# Side-chain swaps in a minibinder against a YlxR domain-containing protein

The target is a YlxR domain-containing protein from Actinomycetes.

Target sequence: MESVRTCVGCRSRAPRLSLLRVVVRNSELVVDPSAAFPGRGAWLHPVDGCLDLALKRRAFGRALRVDGTLDPTALRAYYENRLKNQ

Starting minibinder: QNYYDYESIYITYMNFVNTASKLSKKEKKELRKILNKFKKTKDPKLLEKVRKLYEKYAKKAKDKQLLKDAKRLKSTYEKFVANQ

Predicted complex (target, then binder):
Amino acid sequence: MESVRTCVGCRSRAPRLSLLRVVVRNSELVVDPSAAFPGRGAWLHPVDGCLDLALKRRAFGRALRVDGTLDPTALRAYYENRLKNQ
Amino acid sequence: QNYYDYESIYITYMNFVNTASKLSKKEKKELRKILNKFKKTKDPKLLEKVRKLYEKYAKKAKDKQLLKDAKRLKSTYEKFVANQ
């Protein structure tokens, strides 16, 4: 059975392998492409539209069960670099 | 999406290094340098070198969480090799 997850940006269900895992480390949002980090993850389509929606709606705090401000800088850098190298 | 392709493992390892607050700036810089060489050459021995150095530095720091992260890097390396 293929695992499915809900994208925190667009709220659509999708196969886990079609989504990026995002975790919190030191109050920073970082991508976990190999699903190697411990703890709760948020799942996100690898497209700018879904990242923008998730950040606008502050979806990561709710999905990751974290209070306070989360720094999206590293996550945004990943998305920018991925698009340029595609 | 392949969890264990070269880009995925490189980014995963880089994020473990970048978020390892108990490693010194010098130690992180050394690990990043080897990881960037791994990205260019795709030589898995360089990835193994990073994993082993991270473990060495984790033992030096005597930090429980860092030692757990070193184990995760080892497990991820083993899965990467197995999926080539």

Every structure and every change in binding described here is a computed prediction, not a measurement.

Mutant 1. Y3F removes the hydroxyl from Tyr3, a binder loop residue that hydrogen-bonds to the target's Arg16 and rests against Leu17, Ser34 and Ala35. This mutant is predicted to associate with the target far less readily than the start, which remains the working design. Phe3 touches Arg16, Leu17 and Ser34, and the binder's Tyr4 now reaches Ser34, but the Arg16 hydrogen bond and the Ala35 contact are gone. The likely problem is that nothing in this pose makes up for those losses.

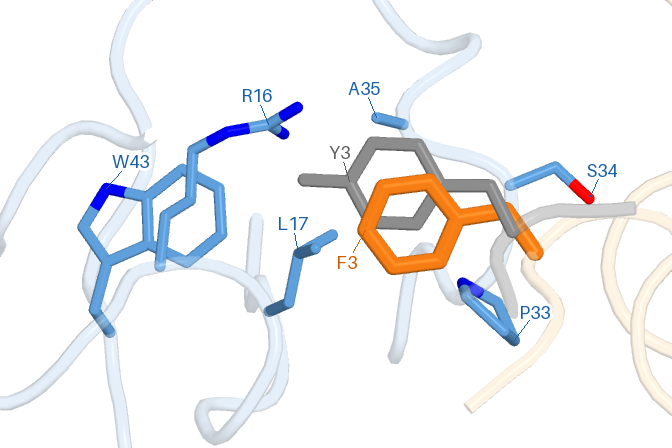
Y3F, with the old side chain in gray, the new one in orange and target residues, including Arg16, Leu17, Ser34 and Ala35, in blue. Throughout, dashed lines are the polar contacts of just the one model drawn; the discussion ignores those that don't recur across predictions.

Mutant 2. S8N puts an amide in place of the binder's Ser8, which lies in helix 1 against the target's Pro33. Given S8N, the mutant is expected to surpass the working design in binding, and the swap is kept. Asn8 has the same partner, Pro33. Its larger side chain may fit the proline ring more snugly, though no new contact accounts for the gain.

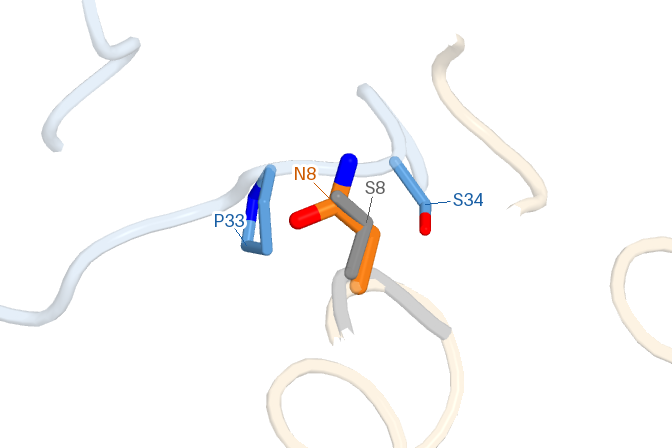
S8N beside the target's Pro33 and Ser34.

Mutant 3. F16E+T19D+R72T alters two binder helices. In helix 1, Phe16 covers the target's Ala36 and Phe37 while Thr19 meets Arg25 and Asn26; in helix 4, Arg72 leans on the target's Pro38. If we introduce all three, we see much looser predicted binding, so none is kept. The mutant cannot be placed on the target with confidence. Putting a charge where Phe16 met a hydrophobic patch is a plausible cause, but the swaps' effects cannot be separated.

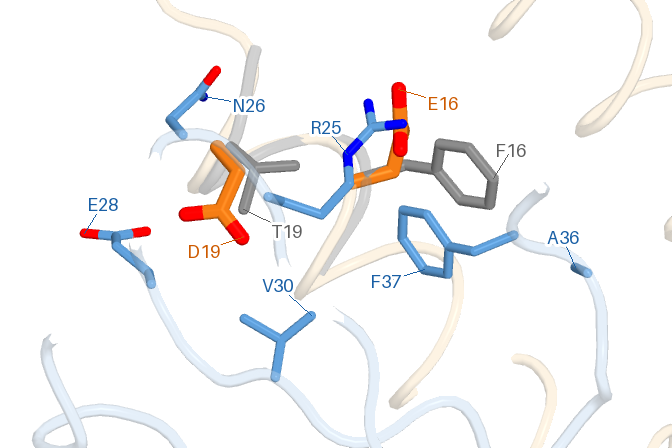
F16E and T19D, laid onto the earlier design's pose, near the target's Arg25, Asn26, Ala36 and Phe37.

Mutant 4. I11M replaces the branched Ile11 of binder helix 1, which touches the target's Pro33 and Tyr78, with a longer, unbranched side chain. The modelled mutant associates far less readily than the working design, and Ile11 stays. Met11 holds on to Tyr78 but loses Pro33, and the binder's Tyr3 stops packing against the target's Ser34. A compact, branched shape probably bridges the two rings better than flexible methionine does.

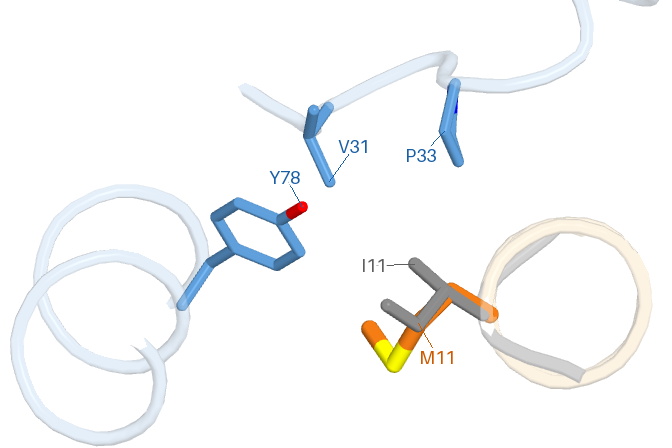
I11M among the target's Val31, Pro33 and Tyr78.

Mutant 5. I11V shortens the same binder residue by one carbon where it meets the target's Pro33 and Tyr78. With this swap, the mutant is expected to roughly equal the working design, which is left unchanged. Val11 still reaches both partners. Valine branches close to the backbone just as isoleucine does, suggesting that this shape matters more than the extra carbon.

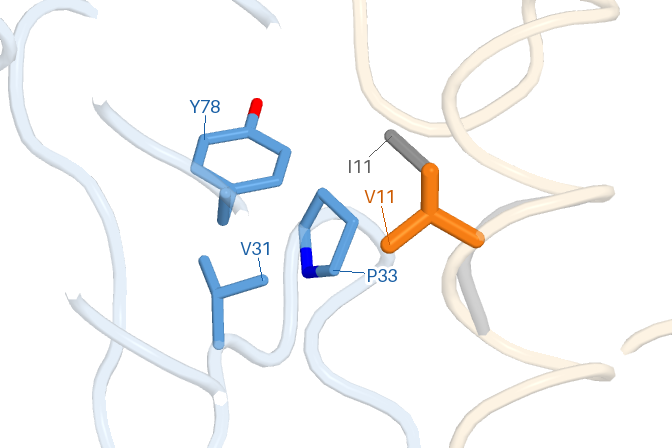
I11V with the target's Val31, Pro33 and Tyr78.

Mutant 6. T76L puts leucine in binder helix 4, where Thr76 only grazes the target's Ser34 and Ala36. If we make this swap, the prediction is much tighter binding, and Leu76 joins the working design. The leucine packs against both residues, and the binder's Asn8 gains a backbone hydrogen bond to Ser34. The longer, nonpolar side chain probably closes a gap that threonine left beside the target loop.

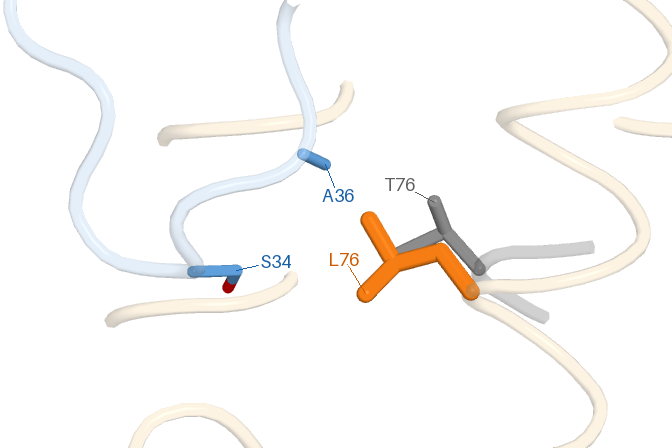
T76L next to the target's Ser34 and Ala36.

Mutant 7. R72K exchanges one positive side chain for another in binder helix 4, where Arg72 lies against the target's Pro38. The resulting mutant is computed to associate far less readily than the working design and is dropped. No reliable pose emerges, so there are no contacts to explain the loss. Keeping the charge is evidently not enough to preserve the modelled complex.

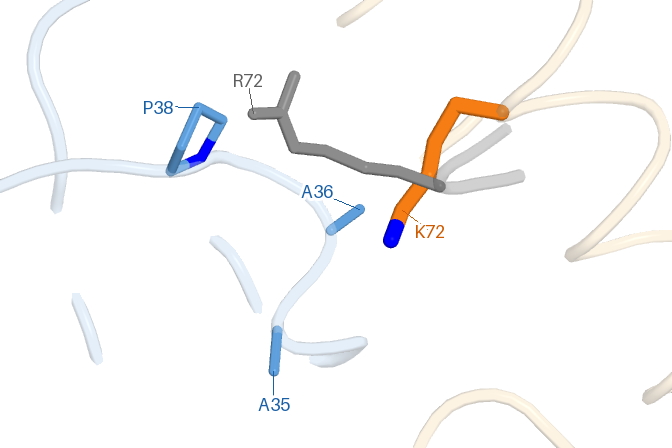
R72K near the target's Ala35, Ala36 and Pro38.

Mutant 8. R72A cuts the same binder arginine, the one resting on the target's Pro38, down to a methyl group. Given R72A, the mutant is expected to bind about as well as the working design, and it is not adopted. Ala72 just brushes the target's Ala36 and Pro38, but the binder's Phe16 and Lys68 now meet Pro38, and its Asn15 reaches the target's Val30. The binder's Thr19 loses a hydrogen bond to the target's Arg25. Neighbors seem able to stand in for arginine, so the trouble with lysine was probably more than arginine's absence.

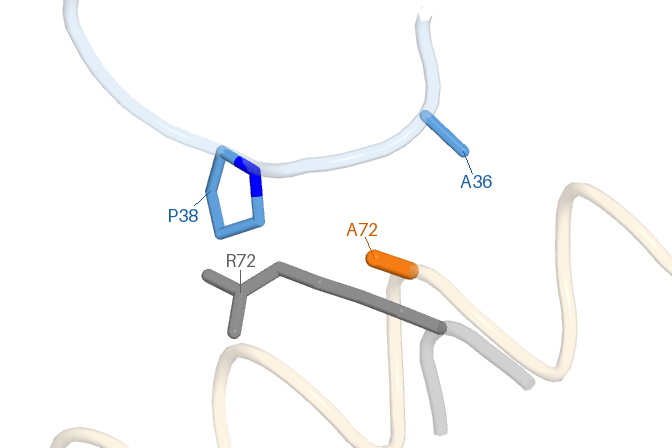
R72A beside the target's Ala36 and Pro38.

Mutant 9. I9T places a smaller, more polar residue in binder helix 1, where Ile9 skims the target's Ser34. If we introduce it, predicted binding holds steady, and the working design keeps Ile9. Thr9 makes the same faint contact, probably too marginal for polarity to matter.

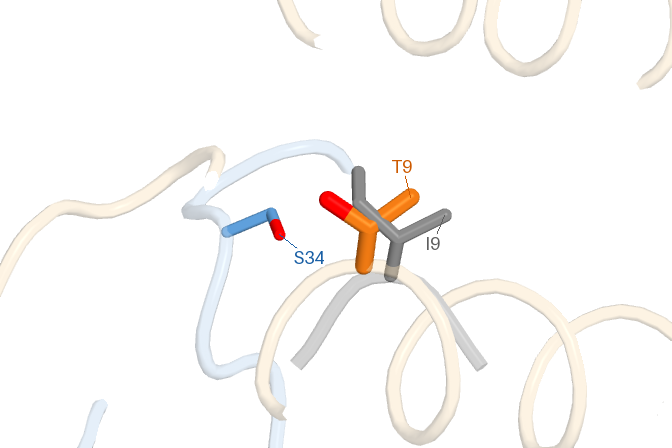
I9T near the target's Ser34.

Mutant 10. N18R+K42G+R72A changes the binder's Asn18 in helix 1 and Lys42 in a loop, neither in lasting contact with the target, along with Arg72, which touches the target's Pro38. This mutant is predicted to associate more readily than the working design, and all three swaps are carried forward. Arg18 forms a salt bridge with the target's Glu28, Ala72 sits against Pro38, and Gly42 has no regular partner. The binder's Asn15 and Thr19 gain contact with the target's Val30, and its Phe16 with Pro38, while Thr19 gives up its hydrogen bond to the target's Arg25. Since R72A alone was neutral, the new charge pair is an attractive explanation, but no mutant isolates it.

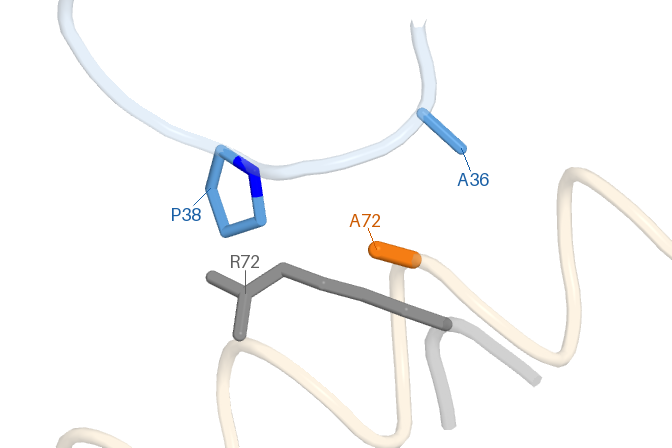
The R72A swap of N18R+K42G+R72A, with the target's Ala36 and Pro38.

Mutant 11. E27D shortens Glu27 in binder helix 2, a residue with no consistent target contact. The mutant is expected to match the working design in binding, so Glu27 remains. Asp27 finds no partner on the target either, and a swap that keeps the charge away from the interface presumably changes little.

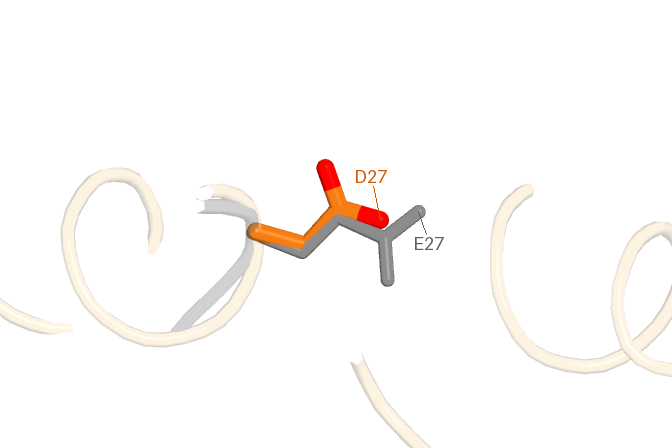
E27D, with no target residue close enough to be drawn.

Mutant 12. K68W brings a large aromatic ring to binder helix 4, where Lys68 now rests on the target's Pro38. If we put tryptophan here, we see about the same computed binding, and the swap is set aside. Trp68 makes only glancing contact with Pro38. Aromatic rings often stack well on proline, but this one seems poorly placed to do so.

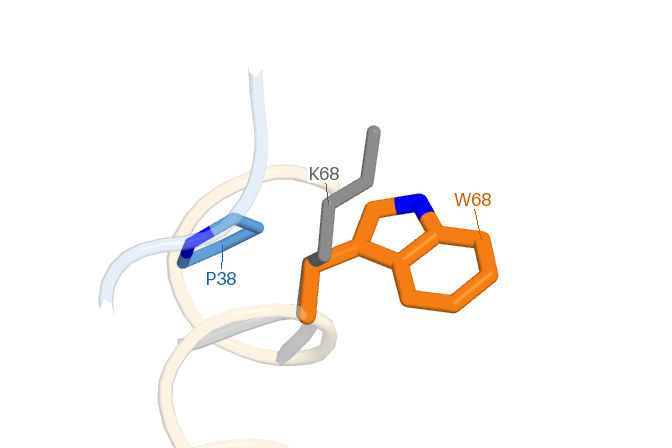
K68W beside the target's Pro38.

Mutant 13. K68R keeps the positive charge at that binder position while changing the side chain that meets the target's Pro38. The modelled mutant associates about as readily as the working design, which retains Lys68. Arg68 lies against Pro38, the binder's Ala72 loses its contact there, and the binder's Glu7 picks up the target's Arg82. These shifts may offset each other, or simply count for little.

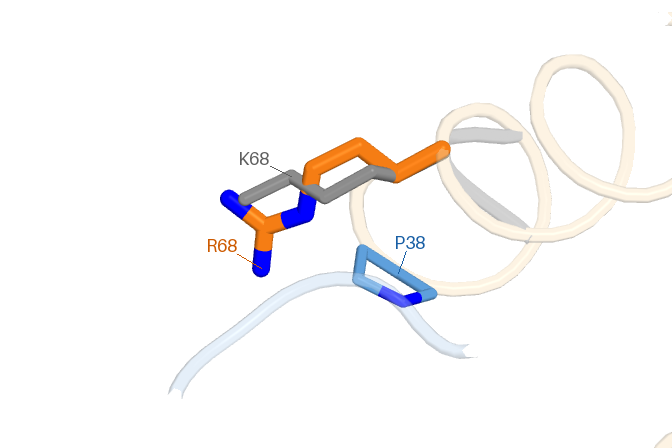
K68R beside the target's Pro38.

Mutant 14. Q65Y replaces Gln65 of binder helix 4, which touches the target's Arg25. Given Q65Y, binding is expected to be on a par with the working design, and Gln65 stays. Tyr65 has no stable target contact, and the binder's Thr19 slips off the target's Val30. Both lost contacts therefore appear to be minor.

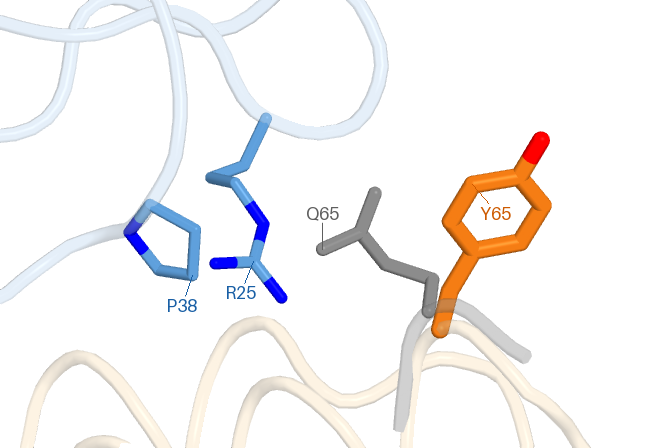
Q65Y with the target's Arg25 and Pro38.

Mutant 15. Y3F returns, now in a binder carrying five other swaps. Here the loop's Tyr3 hydrogen-bonds to the target's Arg16 and nestles against Arg16, Leu17, Ser34 and Ala35. If we remove its hydroxyl this time, predicted binding is steady, and the working design keeps Tyr3. Phe3 again loses the Arg16 hydrogen bond, but it retains every packing partner, including Ala35, and adds the target's Trp43. The binder's Glu7 also reaches the target's Arg82. Fuller packing may now cover a loss that was costly in mutant 1, a reminder that a swap's effect depends on the surrounding sequence.

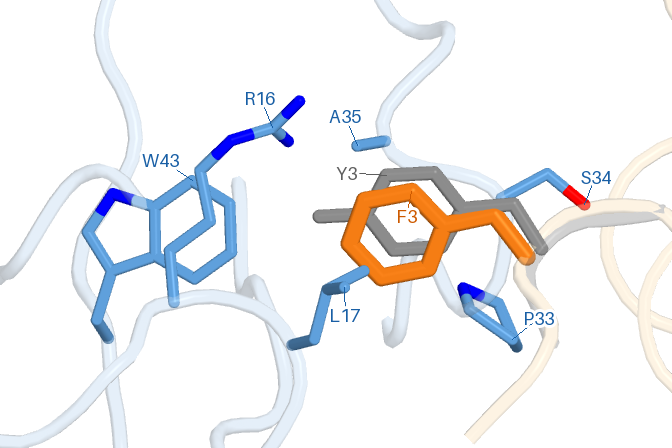
Y3F in the later design, with the target's Arg16, Leu17, Ser34, Ala35 and Trp43.

Mutant 16. Y3L+N8F+T12Y changes three binder residues that hydrogen-bond with the target's Ser34. Tyr3 in the loop also engages the target's Arg16, Asn8 in helix 1 touches Pro33, and Thr12, a turn further on, bonds to both the side chain and backbone of Ser34. This mutant is predicted to associate far less readily than the working design and is discarded. It has no trustworthy bound pose. Two new rings may crowd the target loop and disrupt its hydrogen bonds, though no single swap can be blamed.

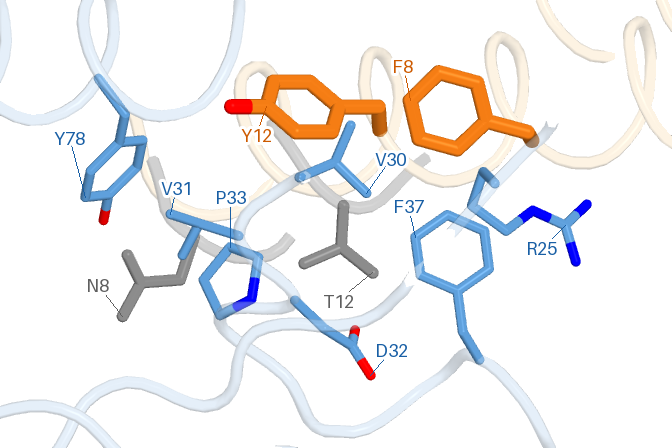
N8F and T12Y with target residues including Val31, Asp32, Pro33, Phe37 and Tyr78.

Mutant 17. A72G removes the methyl group with which Ala72, in binder helix 4, meets the target's Pro38. With glycine there, the mutant is expected to bind about as well as the working design, so Ala72 remains. Gly72 only skirts the target's Ala36 and Pro38. Elsewhere, the binder's Glu7 touches the target's Arg82, and the binder's Ser21 hydrogen-bonds to the target's Asn26. Position 72 appears not to need a side chain, although these new contacts could hide a small cost.

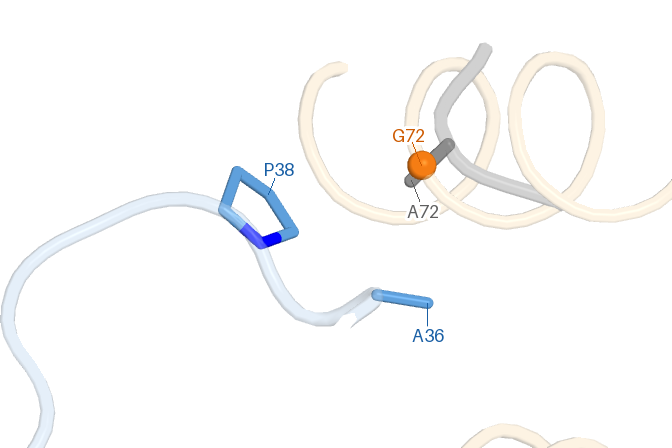
A72G near the target's Ala36 and Pro38.

Mutant 18. I9L moves the branch point of the binder's Ile9, the helix 1 residue at the fringe of the target's Ser34. If we introduce I9L, we see essentially unchanged predicted binding, and the swap is not kept. Leu9 hardly reaches Ser34 either. Together with I9T, this suggests that the position contributes little to the interface.

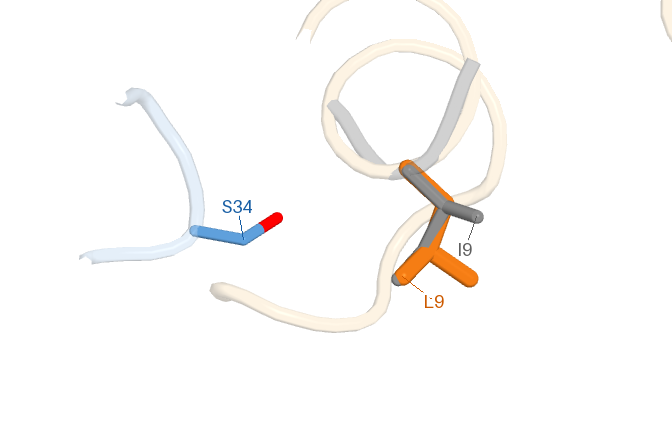
I9L near the target's Ser34.

Mutant 19. K68N puts a short, neutral amide in binder helix 4, where Lys68 contacts the target's Pro38. The mutant is computed to associate about as readily as the working design, which stays as it is. Asn68 scarcely meets Pro38, and the binder's Thr19 loses the target's Val30. With tryptophan, arginine and asparagine all tolerated, neither charge nor close packing seems important at position 68.

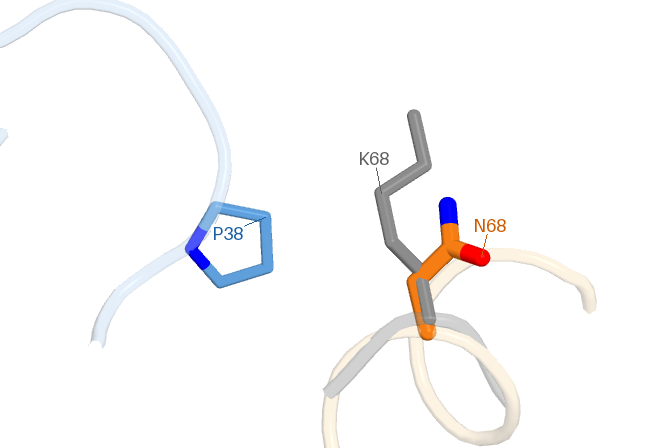
K68N beside the target's Pro38.

The best design overall is mutant 10, which carries S8N+N18R+K42G+R72A+T76L. It is predicted to bind far better than the start, and its interface is modelled with confidence.

Final minibinder: QNYYDYENIYITYMNFVRTASKLSKKEKKELRKILNKFKKTGDPKLLEKVRKLYEKYAKKAKDKQLLKDAKALKSLYEKFVANQ

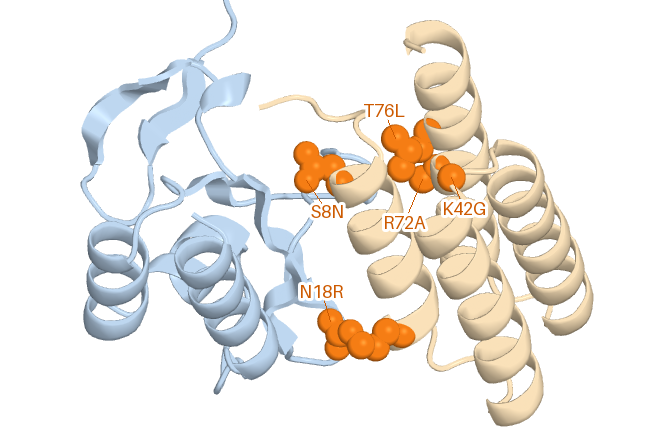
The whole final complex, with the target in pale blue, the binder in pale orange and the side chains that differ from the start as orange spheres.

So what does this target want? The predictions favor a binder that fits closely around the target loop from Pro33 to Pro38. At binder position 11, they favor a branched hydrophobic residue, isoleucine or valine, spanning the target's Pro33 and Tyr78. Asparagine does better than serine at binder position 8, beside Pro33, and leucine at 76, against the target's Ser34 and Ala36, gives the largest predicted gain. Tyrosine is the safer ring at binder position 3, where it hydrogen-bonds to the target's Arg16; phenylalanine matches it only in the later design.

Other parts of the modelled interface are never tested singly. The binder's small, polar Thr12 hydrogen-bonds to the target's Ser34, its Asn15 bonds to the backbone of the target's Val31, and its hydrophobic Phe16 covers the target's Ala36, Phe37 and Pro38. Two salt bridges complete the picture, joining the binder's Arg18 to the target's Glu28 and the binder's Asp69 to the target's Arg25.

The predictions are indifferent to the swaps tried at binder positions 9, 27, 65 and 68, and they accept arginine, alanine or glycine at 72. They argue against lysine at 72 and methionine at 11. They also disfavor F16E+T19D+R72T, which brings acids to helix 1, and Y3L+N8F+T12Y, which puts bulky rings where small polar residues meet the target loop.